# Supplementary note: sequential edits to an antibody Fv against a phosphopantetheine-binding domain

The target is Phosphopantetheine-binding, a protein from Nostocales; the sequence shown may be one domain of it.

Target sequence: MKNKNLEAIQAWFISYIADLLEIEPAQIDIHKSFDSYGLDSVSAITVVGDLEDWLGFSIPSEIVYKYPSIEALSQHLAQNNGSTDP

Starting antibody, heavy-chain and light-chain variable domains, each numbered sequentially from its first residue: VH: QVQLQQSGPELVRPGASVKMSCKASGYNIVLFPMHWVKQRPGQALEWIGMIDQIEDQITLNQKFRGKATLNVDKSSNTAYMQLSSLTSEDSAVYYCAREARNILYWGQGTTLTVSS VL: DIQMTQSPASLSASVGETVTITCRASENIRNYLTWYQQKQGKSPQLLVYNANSLAEGVPSRFSGSGSGTQFSLKINSLQPEDFGGYFCQHSYTDYTTFGGGTKLEVK

In silico complex, binder last:
């Protein structure tokens, strides 16, 4: 019932990254790697922590390296649909 | 540090409207659902509704449709609730609460007194 | 809508006693149940989430149990600061509801 679909996860990331970069959401390219936005490993840990708080379950902190764009990570998270396993 | 600071006490007359604020600090208010809850003196908590900017969704308790209007102002990082057509039954403490990890994190409450 | 039925509505106990408060959901809510403590004149404070997970800083004399439709909050060896209000809440759907509350008073 409270599971987040792909569209919601992408919207969350777009809003998060746009806020972090102080740009408009329309300027976010979901295909770009998180590295290319200038996000370092400290920022990545913070993003994952806030993402866990929003999703309601834990995810491995290294997931942003395995799925390094908004598109790739959002697709992975939507497929797992509230799984507690990495 | 995440905090919710609610507006001060209100004393209003029956039939008026009131608008309460809930200013978020320590996070971007858009990213998490915001709930509103009523509690009359000595009584249980009553859920009013929630606003979710990510999913572009407002869900209201049927009792509060036409009574409560929920909004968020992104630029001030503040949620608002307006209550209309006030009666003595609306005298209560009203809480805003941020939802994270399926838990509510509460503001300090706003006391509304509707006095005839 | 999912209704939460909380009992008892009030409870008198002495320091050192063990008490149990219950919540019943009208539908299966899995483990999406949260317990809050509320002192008079204050906002609710988190005690237990996901039915049985103790919040940070909450004493171990508090414990939650249950799943599905029946849930309990247990307070072992009551301390003076434990007297006050207690509420359950479900977070299974976007339309959340609260239990009617329990007032725990010193005997």
């Amino acid at each position: 019932m409270k599971n987040k679909n792909l569209e919601a996860i992408q919207a969350w990331f777009i809003s998060y990254i746009a806020d972090l970069l102080e740009i408009e959401p329309a300027q976010i390219d979901i295909h770009k790697s998180f590295d290319s936005y200038g996000l370092d490993s400290v920022s990545a840990i913070t993003v994952v922590g806030d993402l866990e708080d929003w999703l309601g379950f834990s995810i491995p902190s290294e997931i942003v390296y395995k799925y390094p764009s908004i598109e790739a990570l959002s697709q992975h998270l939507a497929q797992n649909n509230g799984s507690t396993d990495p | 540090q995440v905090q919710l600071q609610q507006s001060g006490p209100e004393l209003v007359r029956p039939g008026a409207s009131v608008k309460m604020s809930c200013k978020a600090s320590g996070y971007n208010i858009v990213l998490f659902p915001m709930h509103w809850v009523k509690q009359r003196p000595g009584q249980a908590l009553e859920w009013i509704g929630m606003i979710d900017q990510i999913e572009d969704q407002i869900t209201l308790n049927q009792k509060f449709r036409g009574k409560a209007t929920l909004n968020v102002d992104k630029s001030s990082n503040t949620a608002y609730m307006q209550l209309s057509s006030l009666t003595s039954e609306d005298s209560a403490v009203y809480y805003c609460a941020r939802e994270a990890r399926n838990i509510l994190y509460w503001g300090q409450g706003t006391t509304l007194t509707v006095s005839s | 809508d999912i209704q939460m039925t909380q009992s008892p509505a009030s409870l008198s106990a002495s320091v050192g006693e063990t008490v149990t408060i219950t919540c019943r959901a009208s539908e299966n809510i899995r483990n999406y149940l949260t317990w809050y403590q509320q002192k008079q004149g204050k906002s609710p404070q988190l005690l237990v989430y996901n039915a049985n997970s103790l919040a940070e800083g909450v004493p171990s004399r508090f414990s939650g149990s249950g799943s599905g439709t029946q849930f309990s909050l247990k307070i072992n060896s009551l301390q003076p600061e434990d007297f006050g209000g207690y509420f359950c809440q479900h977070s299974y759907t976007d339309y959340t509801t609260f239990g009617g509350g329990t007032k725990l008073e010193v005997k």

All structures and outcomes below are computed by a structure prediction model, and none has been tested by experiment.

## Round 1: heavy-chain L31T

Replacing L31 with threonine in the starting antibody is predicted to impair binding severely, so the start remains the current lead. L31 sits in CDR-H1, where its side chain packs against the target's W12, S15 and Y16 and its backbone hydrogen-bonds to W12. With T31, the model no longer places the antibody with confidence, leaving no contacts to compare. Threonine is smaller and more polar than leucine, which probably suits this largely aromatic patch less well.

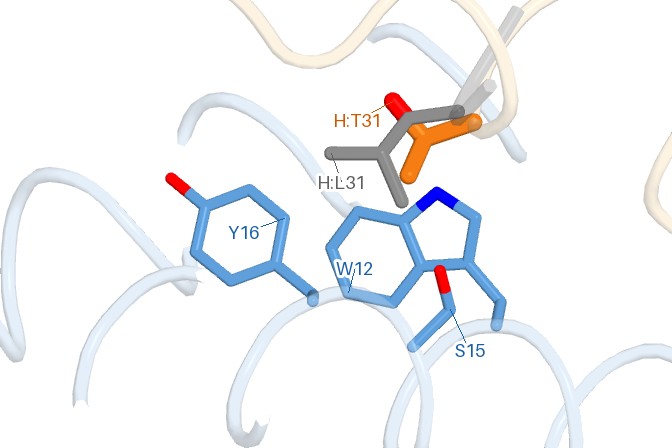
Close-up of heavy-chain L31T with the target's W12, S15 and Y16; the old side chain is gray, the new one orange and the target's residues blue. Only one of the repeated predictions is pictured each time, with dashes for its possible hydrogen bonds; the text goes by what most predictions agree on, which may be fewer bonds.

## Round 2: light-chain D94N

Changing D94 to asparagine is predicted to improve binding, and N94 is carried forward in the new current lead. D94, in CDR-L3, makes no steady contact with the target. N94 has only a marginal contact with the target's K2, while nearby light-chain Y92 now packs against the target's M1. The edit removes a negative charge and keeps a similar size. The new Y92 contact may contribute to the gain, but the contacts do not settle the cause.

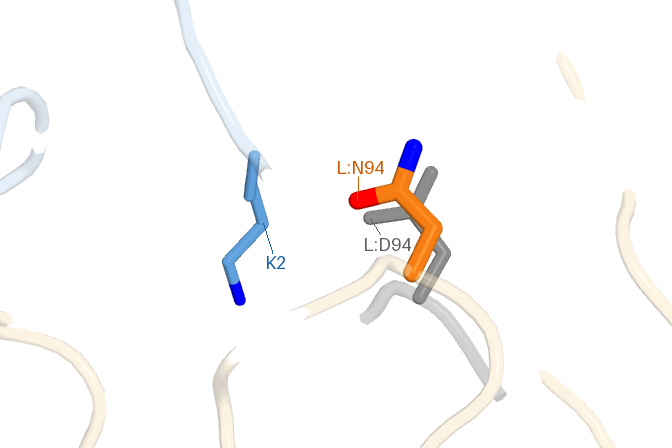
Close-up of light-chain D94N with the target's K2.

## Round 3: heavy-chain L31T

The threonine edit, now made in the lead that carries N94, is again predicted to weaken binding by a large margin; L31 stays. In this lead, L31 still packs on the target's W12, S15 and Y16, and its backbone hydrogen-bonds to both W12 and W54. T31 again leaves the model without a confident placement. The same inference holds in the new background: a smaller, more polar side chain probably gives up too much hydrophobic contact.

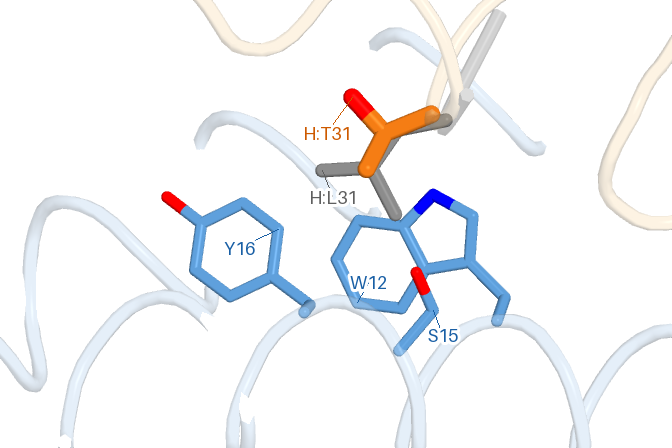
Close-up of heavy-chain L31T, made in the lead carrying light-chain N94, with the target's W12, S15 and Y16.

## Round 4: heavy-chain I54G

Glycine at position 54 is predicted to impair binding greatly, and the current lead keeps its isoleucine. I54 belongs to CDR-H2 and packs against four target residues: A8, A11, W12 and W54. Glycine has no side chain to take over those contacts, and no reliable pose emerges for the variant. The likely reason is the loss of hydrophobic bulk against a surface of alanines and tryptophans.

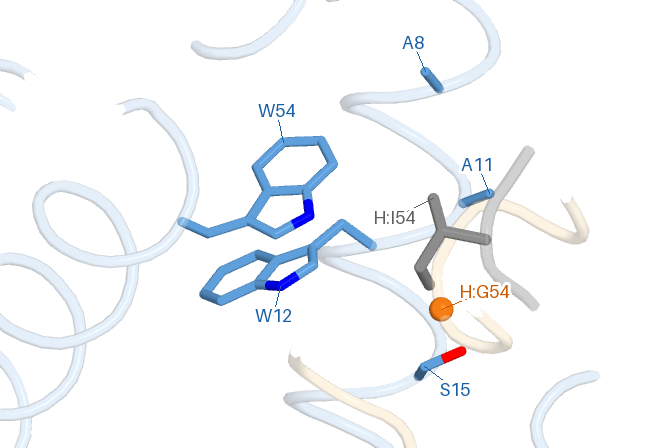
Close-up of heavy-chain I54G with the target's A8, A11, W12, S15 and W54.

## Round 5: heavy-chain L31I

With isoleucine in place of L31, binding is predicted to weaken, plainly but less drastically than with threonine. The current lead is unchanged. I31 still packs on the target's W12 and Y16, but its contact with S15 is gone. Its backbone keeps the hydrogen bond to W54 and loses the one to W12. Heavy-chain F32 gains a contact with the target's D50. Isoleucine is as hydrophobic as leucine but differently branched, so shape as well as greasiness probably matters here.

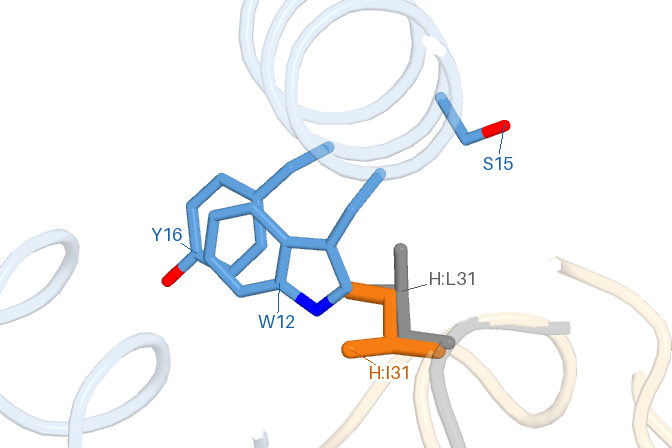
Close-up of heavy-chain L31I with the target's W12, S15 and Y16.

## Round 6: light-chain R30D

Swapping R30 for aspartate is predicted to leave binding about the same, so the edit is not adopted. R30 lies in CDR-L1 and makes only slight contact with the target's M1 and S83. D30 makes no steady contact at all. Even this reversal of charge changes little, which suggests that R30 contributes little to the modelled interface.

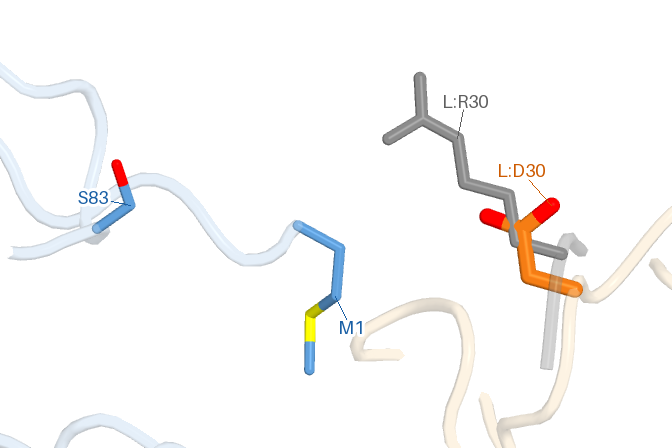
Close-up of light-chain R30D with the target's M1 and S83.

## Round 7: light-chain Y32Q

Glutamine at light-chain position 32 is predicted to bind about as well as tyrosine, and the current lead retains Y32. This CDR-L1 tyrosine packs against the target's M1. Q32, which is polar and lacks the aromatic ring, makes no steady contact. Since losing the M1 contact costs little, that contact is probably not a major support for the predicted complex.

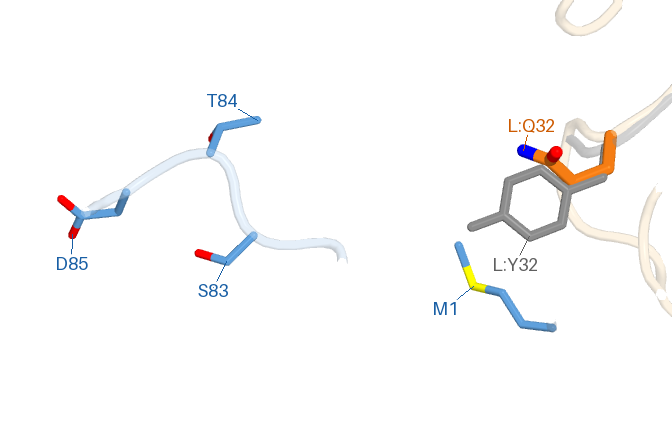
Close-up of light-chain Y32Q with the target's M1, S83, T84 and D85.

## Round 8: light-chain Y32W

Tryptophan at the same position also makes no real difference to predicted binding, and Y32 stays in the current lead. W32 keeps the packing on the target's M1 and extends it to K2. The larger aromatic side chain therefore gains contact without a matching gain in outcome. Contact with this end of the target seems to add little, at least from this position.

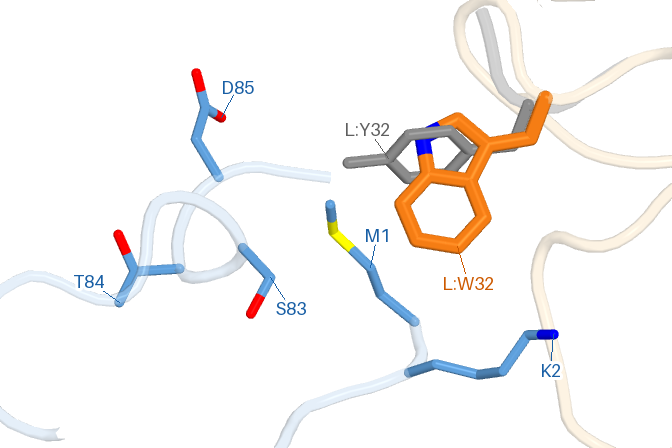
Close-up of light-chain Y32W with the target's M1, K2, S83, T84 and D85.

## Round 9: heavy-chain F32Y

Tyrosine in place of heavy-chain F32 is predicted to weaken binding, and the current lead keeps phenylalanine. F32, in CDR-H1, packs on the target's D53 and W54. Y32 preserves both contacts, and its side chain adds a hydrogen bond to the backbone of D50. The listed contacts therefore do not explain the decline. One possibility is that the added hydroxyl, being polar, carries a cost that the new hydrogen bond does not repay.

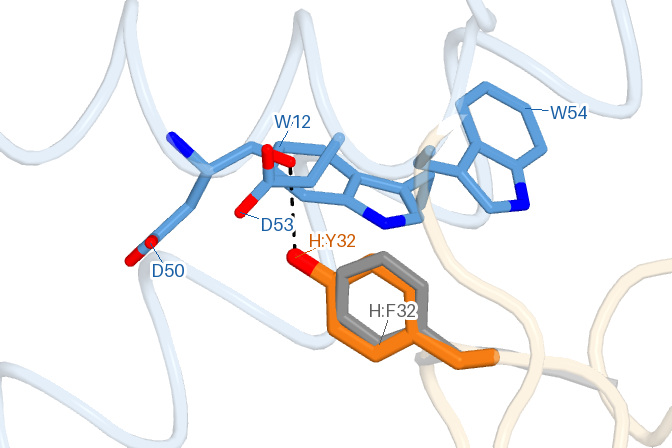
Close-up of heavy-chain F32Y with the target's W12, D50, D53 and W54.

## Round 10: heavy-chain A100Y

Putting tyrosine at position 100 is predicted to impair binding severely; alanine remains in the current lead. A100 is in CDR-H3, where its small side chain packs against the target's D53. For Y100 the model finds no placement it can trust, so the fate of that contact cannot be read. Tyrosine is far bulkier than alanine, and the probable problem is a lack of room beside the target.

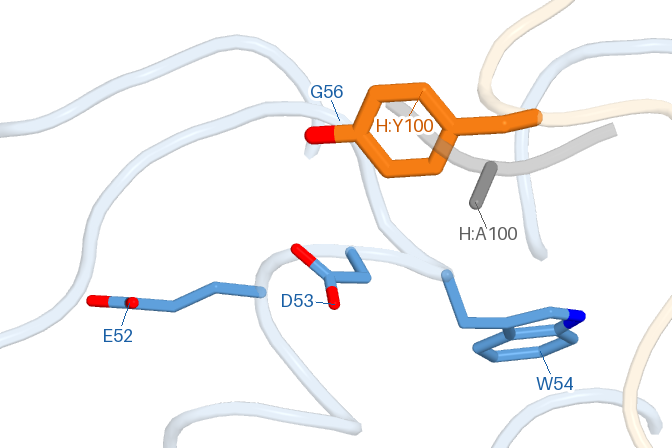
Close-up of heavy-chain A100Y with the target's E52, D53, W54 and G56.

## Round 11: heavy-chain L31E

Glutamate at position 31 is predicted to weaken binding by a wide margin, and L31 is again retained. The leucine's packing on the target's W12, S15 and Y16, together with its backbone hydrogen bonds to W12 and W54, has no dependable counterpart in the variant, whose pose is uncertain. A negative charge is probably a poor replacement for a hydrophobic side chain against these aromatic rings.

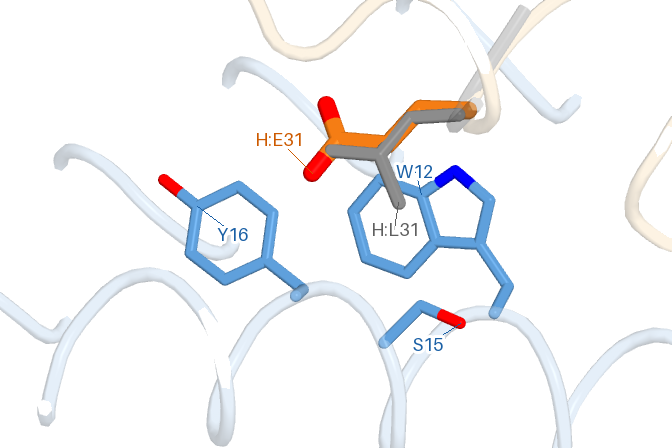
Close-up of heavy-chain L31E, with the variant laid onto the earlier design's pose, and the target's W12, S15 and Y16.

## Round 12: light-chain Y32P

Proline at light-chain position 32 is predicted to impair binding severely, so the current lead still carries Y32. P32 makes no steady contact with the target, losing the tyrosine's packing on M1. That loss alone is a weak explanation, because Q32 loses the same contact with little effect. Proline restricts the backbone, and a disturbed CDR-L1 loop is a plausible cause, though the contacts do not show it.

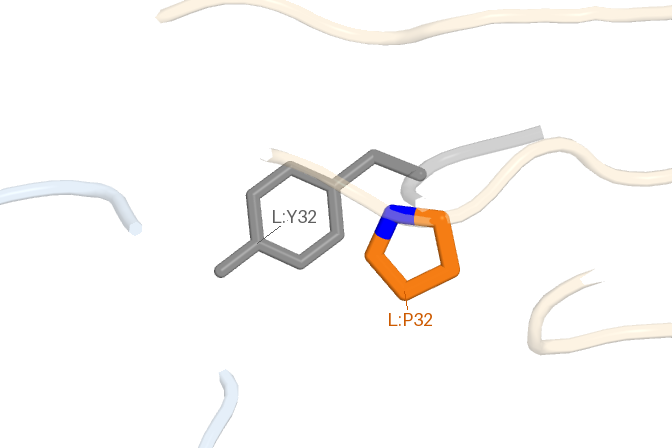
Close-up of light-chain Y32P, with the old binder laid onto the new pose and no target residue close enough to be drawn.

## Round 13: heavy-chain I54L

Leucine instead of I54 is predicted to impair binding greatly, and the edit is dropped. Isoleucine packs on the target's A8, A11, W12 and W54; with L54, the model offers no confident arrangement to compare. The two side chains match in size and hydrophobicity but branch differently. This suggests that the CDR-H2 position depends on side-chain shape, not just on greasy bulk.

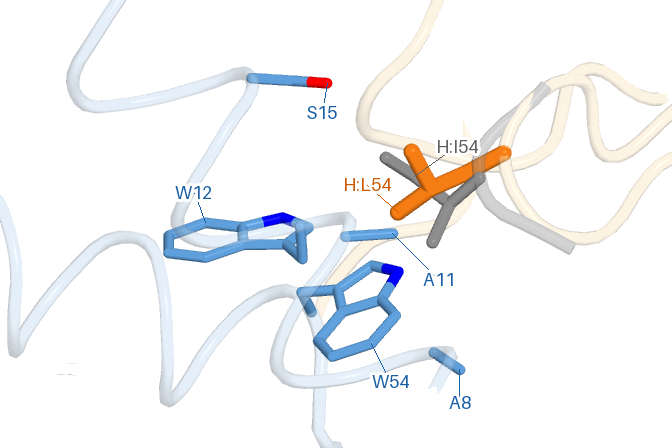
Close-up of heavy-chain I54L with the target's A8, A11, W12, S15 and W54.

## Round 14: heavy-chain I103V

Valine in place of I103 is predicted to strengthen binding, and V103 joins N94 in the new current lead. Position 103 lies in CDR-H3, but neither isoleucine nor valine makes a steady contact with the target. The interface contacts therefore do not explain the improvement. Valine is slightly smaller and still hydrophobic, so an indirect effect within the antibody is possible, but it remains a guess.

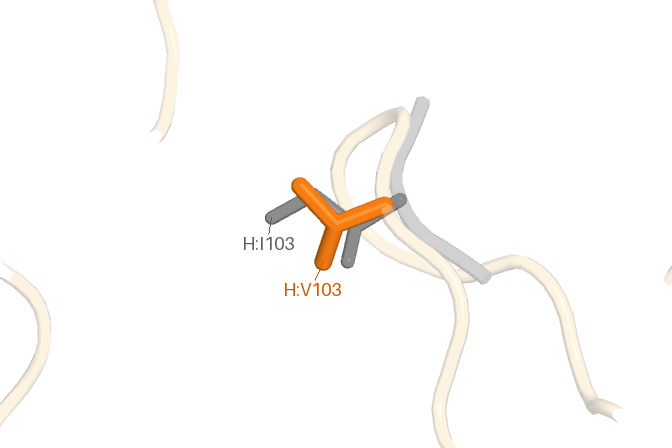
Close-up of heavy-chain I103V, with no target residue close enough to be drawn.

## Round 15: heavy-chain I54P

Proline at position 54 is predicted to weaken binding severely, leaving the current lead as it was. P54 packs on the target's A11, W12 and S15, but the isoleucine's contacts with A8 and W54 are gone. Around it, heavy-chain E55 loses its salt bridge with the target's K4 and its packing on A8, while heavy-chain D52 forms a salt bridge with K4. Heavy-chain N28 exchanges packing on D19 for a hydrogen bond to it, and F32 gains contact with D50. The replacement contacts evidently do not compensate, perhaps because proline's rigid shape fits this loop poorly.

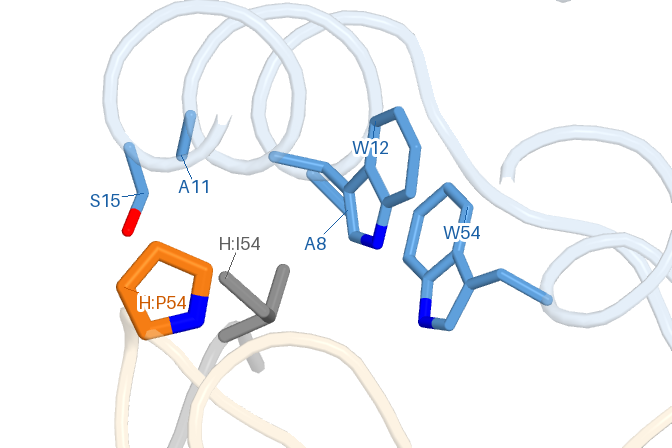
Close-up of heavy-chain I54P with the target's A8, A11, W12, S15 and W54.

## Round 16: heavy-chain R101F

Exchanging R101 for phenylalanine is predicted to impair binding by a large margin, and arginine is kept. In CDR-H3, R101 forms a salt bridge with the target's D53, packs against it and shares a backbone-to-backbone hydrogen bond with it. The variant yields no confident pose. Phenylalanine carries no charge and cannot form the salt bridge, which is the likeliest reason for the drop.

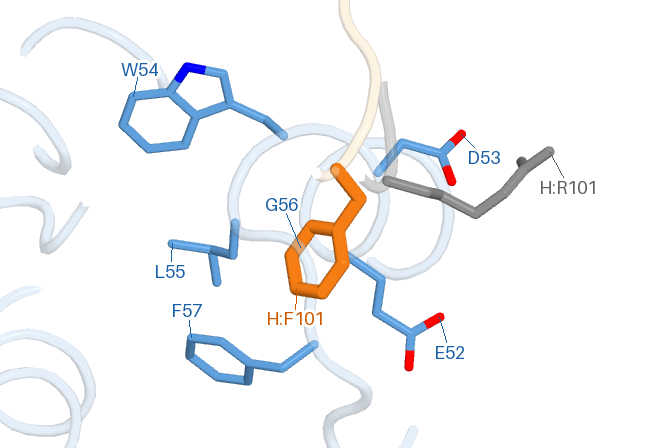
Close-up of heavy-chain R101F, with the variant laid onto the earlier design's pose, and the target's E52, D53, W54, L55, G56 and F57.

## Final design

The overall best design carries light-chain D94N and heavy-chain I103V. It is predicted to bind far better than the start, although its modelled interface earns only moderate confidence.

Final antibody, heavy-chain and light-chain variable domains: VH: QVQLQQSGPELVRPGASVKMSCKASGYNIVLFPMHWVKQRPGQALEWIGMIDQIEDQITLNQKFRGKATLNVDKSSNTAYMQLSSLTSEDSAVYYCAREARNVLYWGQGTTLTVSS VL: DIQMTQSPASLSASVGETVTITCRASENIRNYLTWYQQKQGKSPQLLVYNANSLAEGVPSRFSGSGSGTQFSLKINSLQPEDFGGYFCQHSYTNYTTFGGGTKLEVK

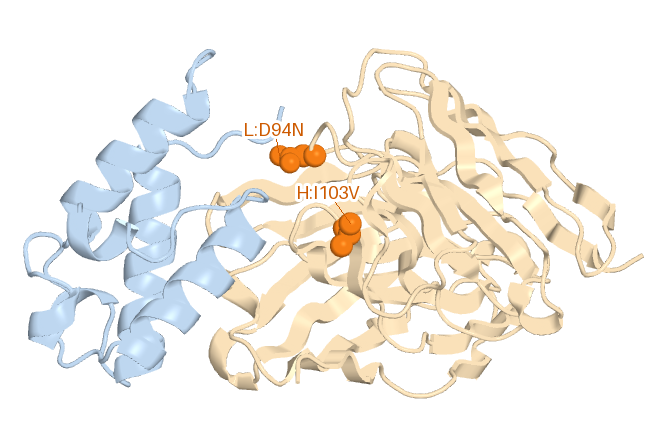
The whole final complex, with the target in pale blue, the binder in pale orange and the side chains that differ from the start as orange spheres.

## What this target wants from a binder

The predictions favor a heavy-chain-centered interface. At position 31, they favor leucine against the target's W12, S15 and Y16: isoleucine is worse, and threonine and glutamate are far worse. At position 54, they favor isoleucine against A8, A11, W12 and W54; glycine, leucine and proline all fare far worse. Both positions seem to need a hydrophobic side chain of a particular shape.

Next to W54, phenylalanine at position 32 is preferred to tyrosine. Around the target's D53, the predictions favor a small residue at position 100 and a positively charged arginine at 101, though only one substitution was tried at each. Heavy-chain E55 and E99 form salt bridges with K4 and K2 in the final model, but neither was varied, so their importance is untested.

The light chain appears more tolerant. Position 30 accepts a charge reversal, and position 32 accepts glutamine or tryptophan but not proline. The two favorable edits, light-chain D94N and heavy-chain I103V, lie at positions without steady target contacts beforehand, so residues beside the main interface also merit attention. What to avoid is clearer: polar, charged or missing side chains in the hydrophobic patch, bulk at position 100, and proline at the two loop positions where it was tried.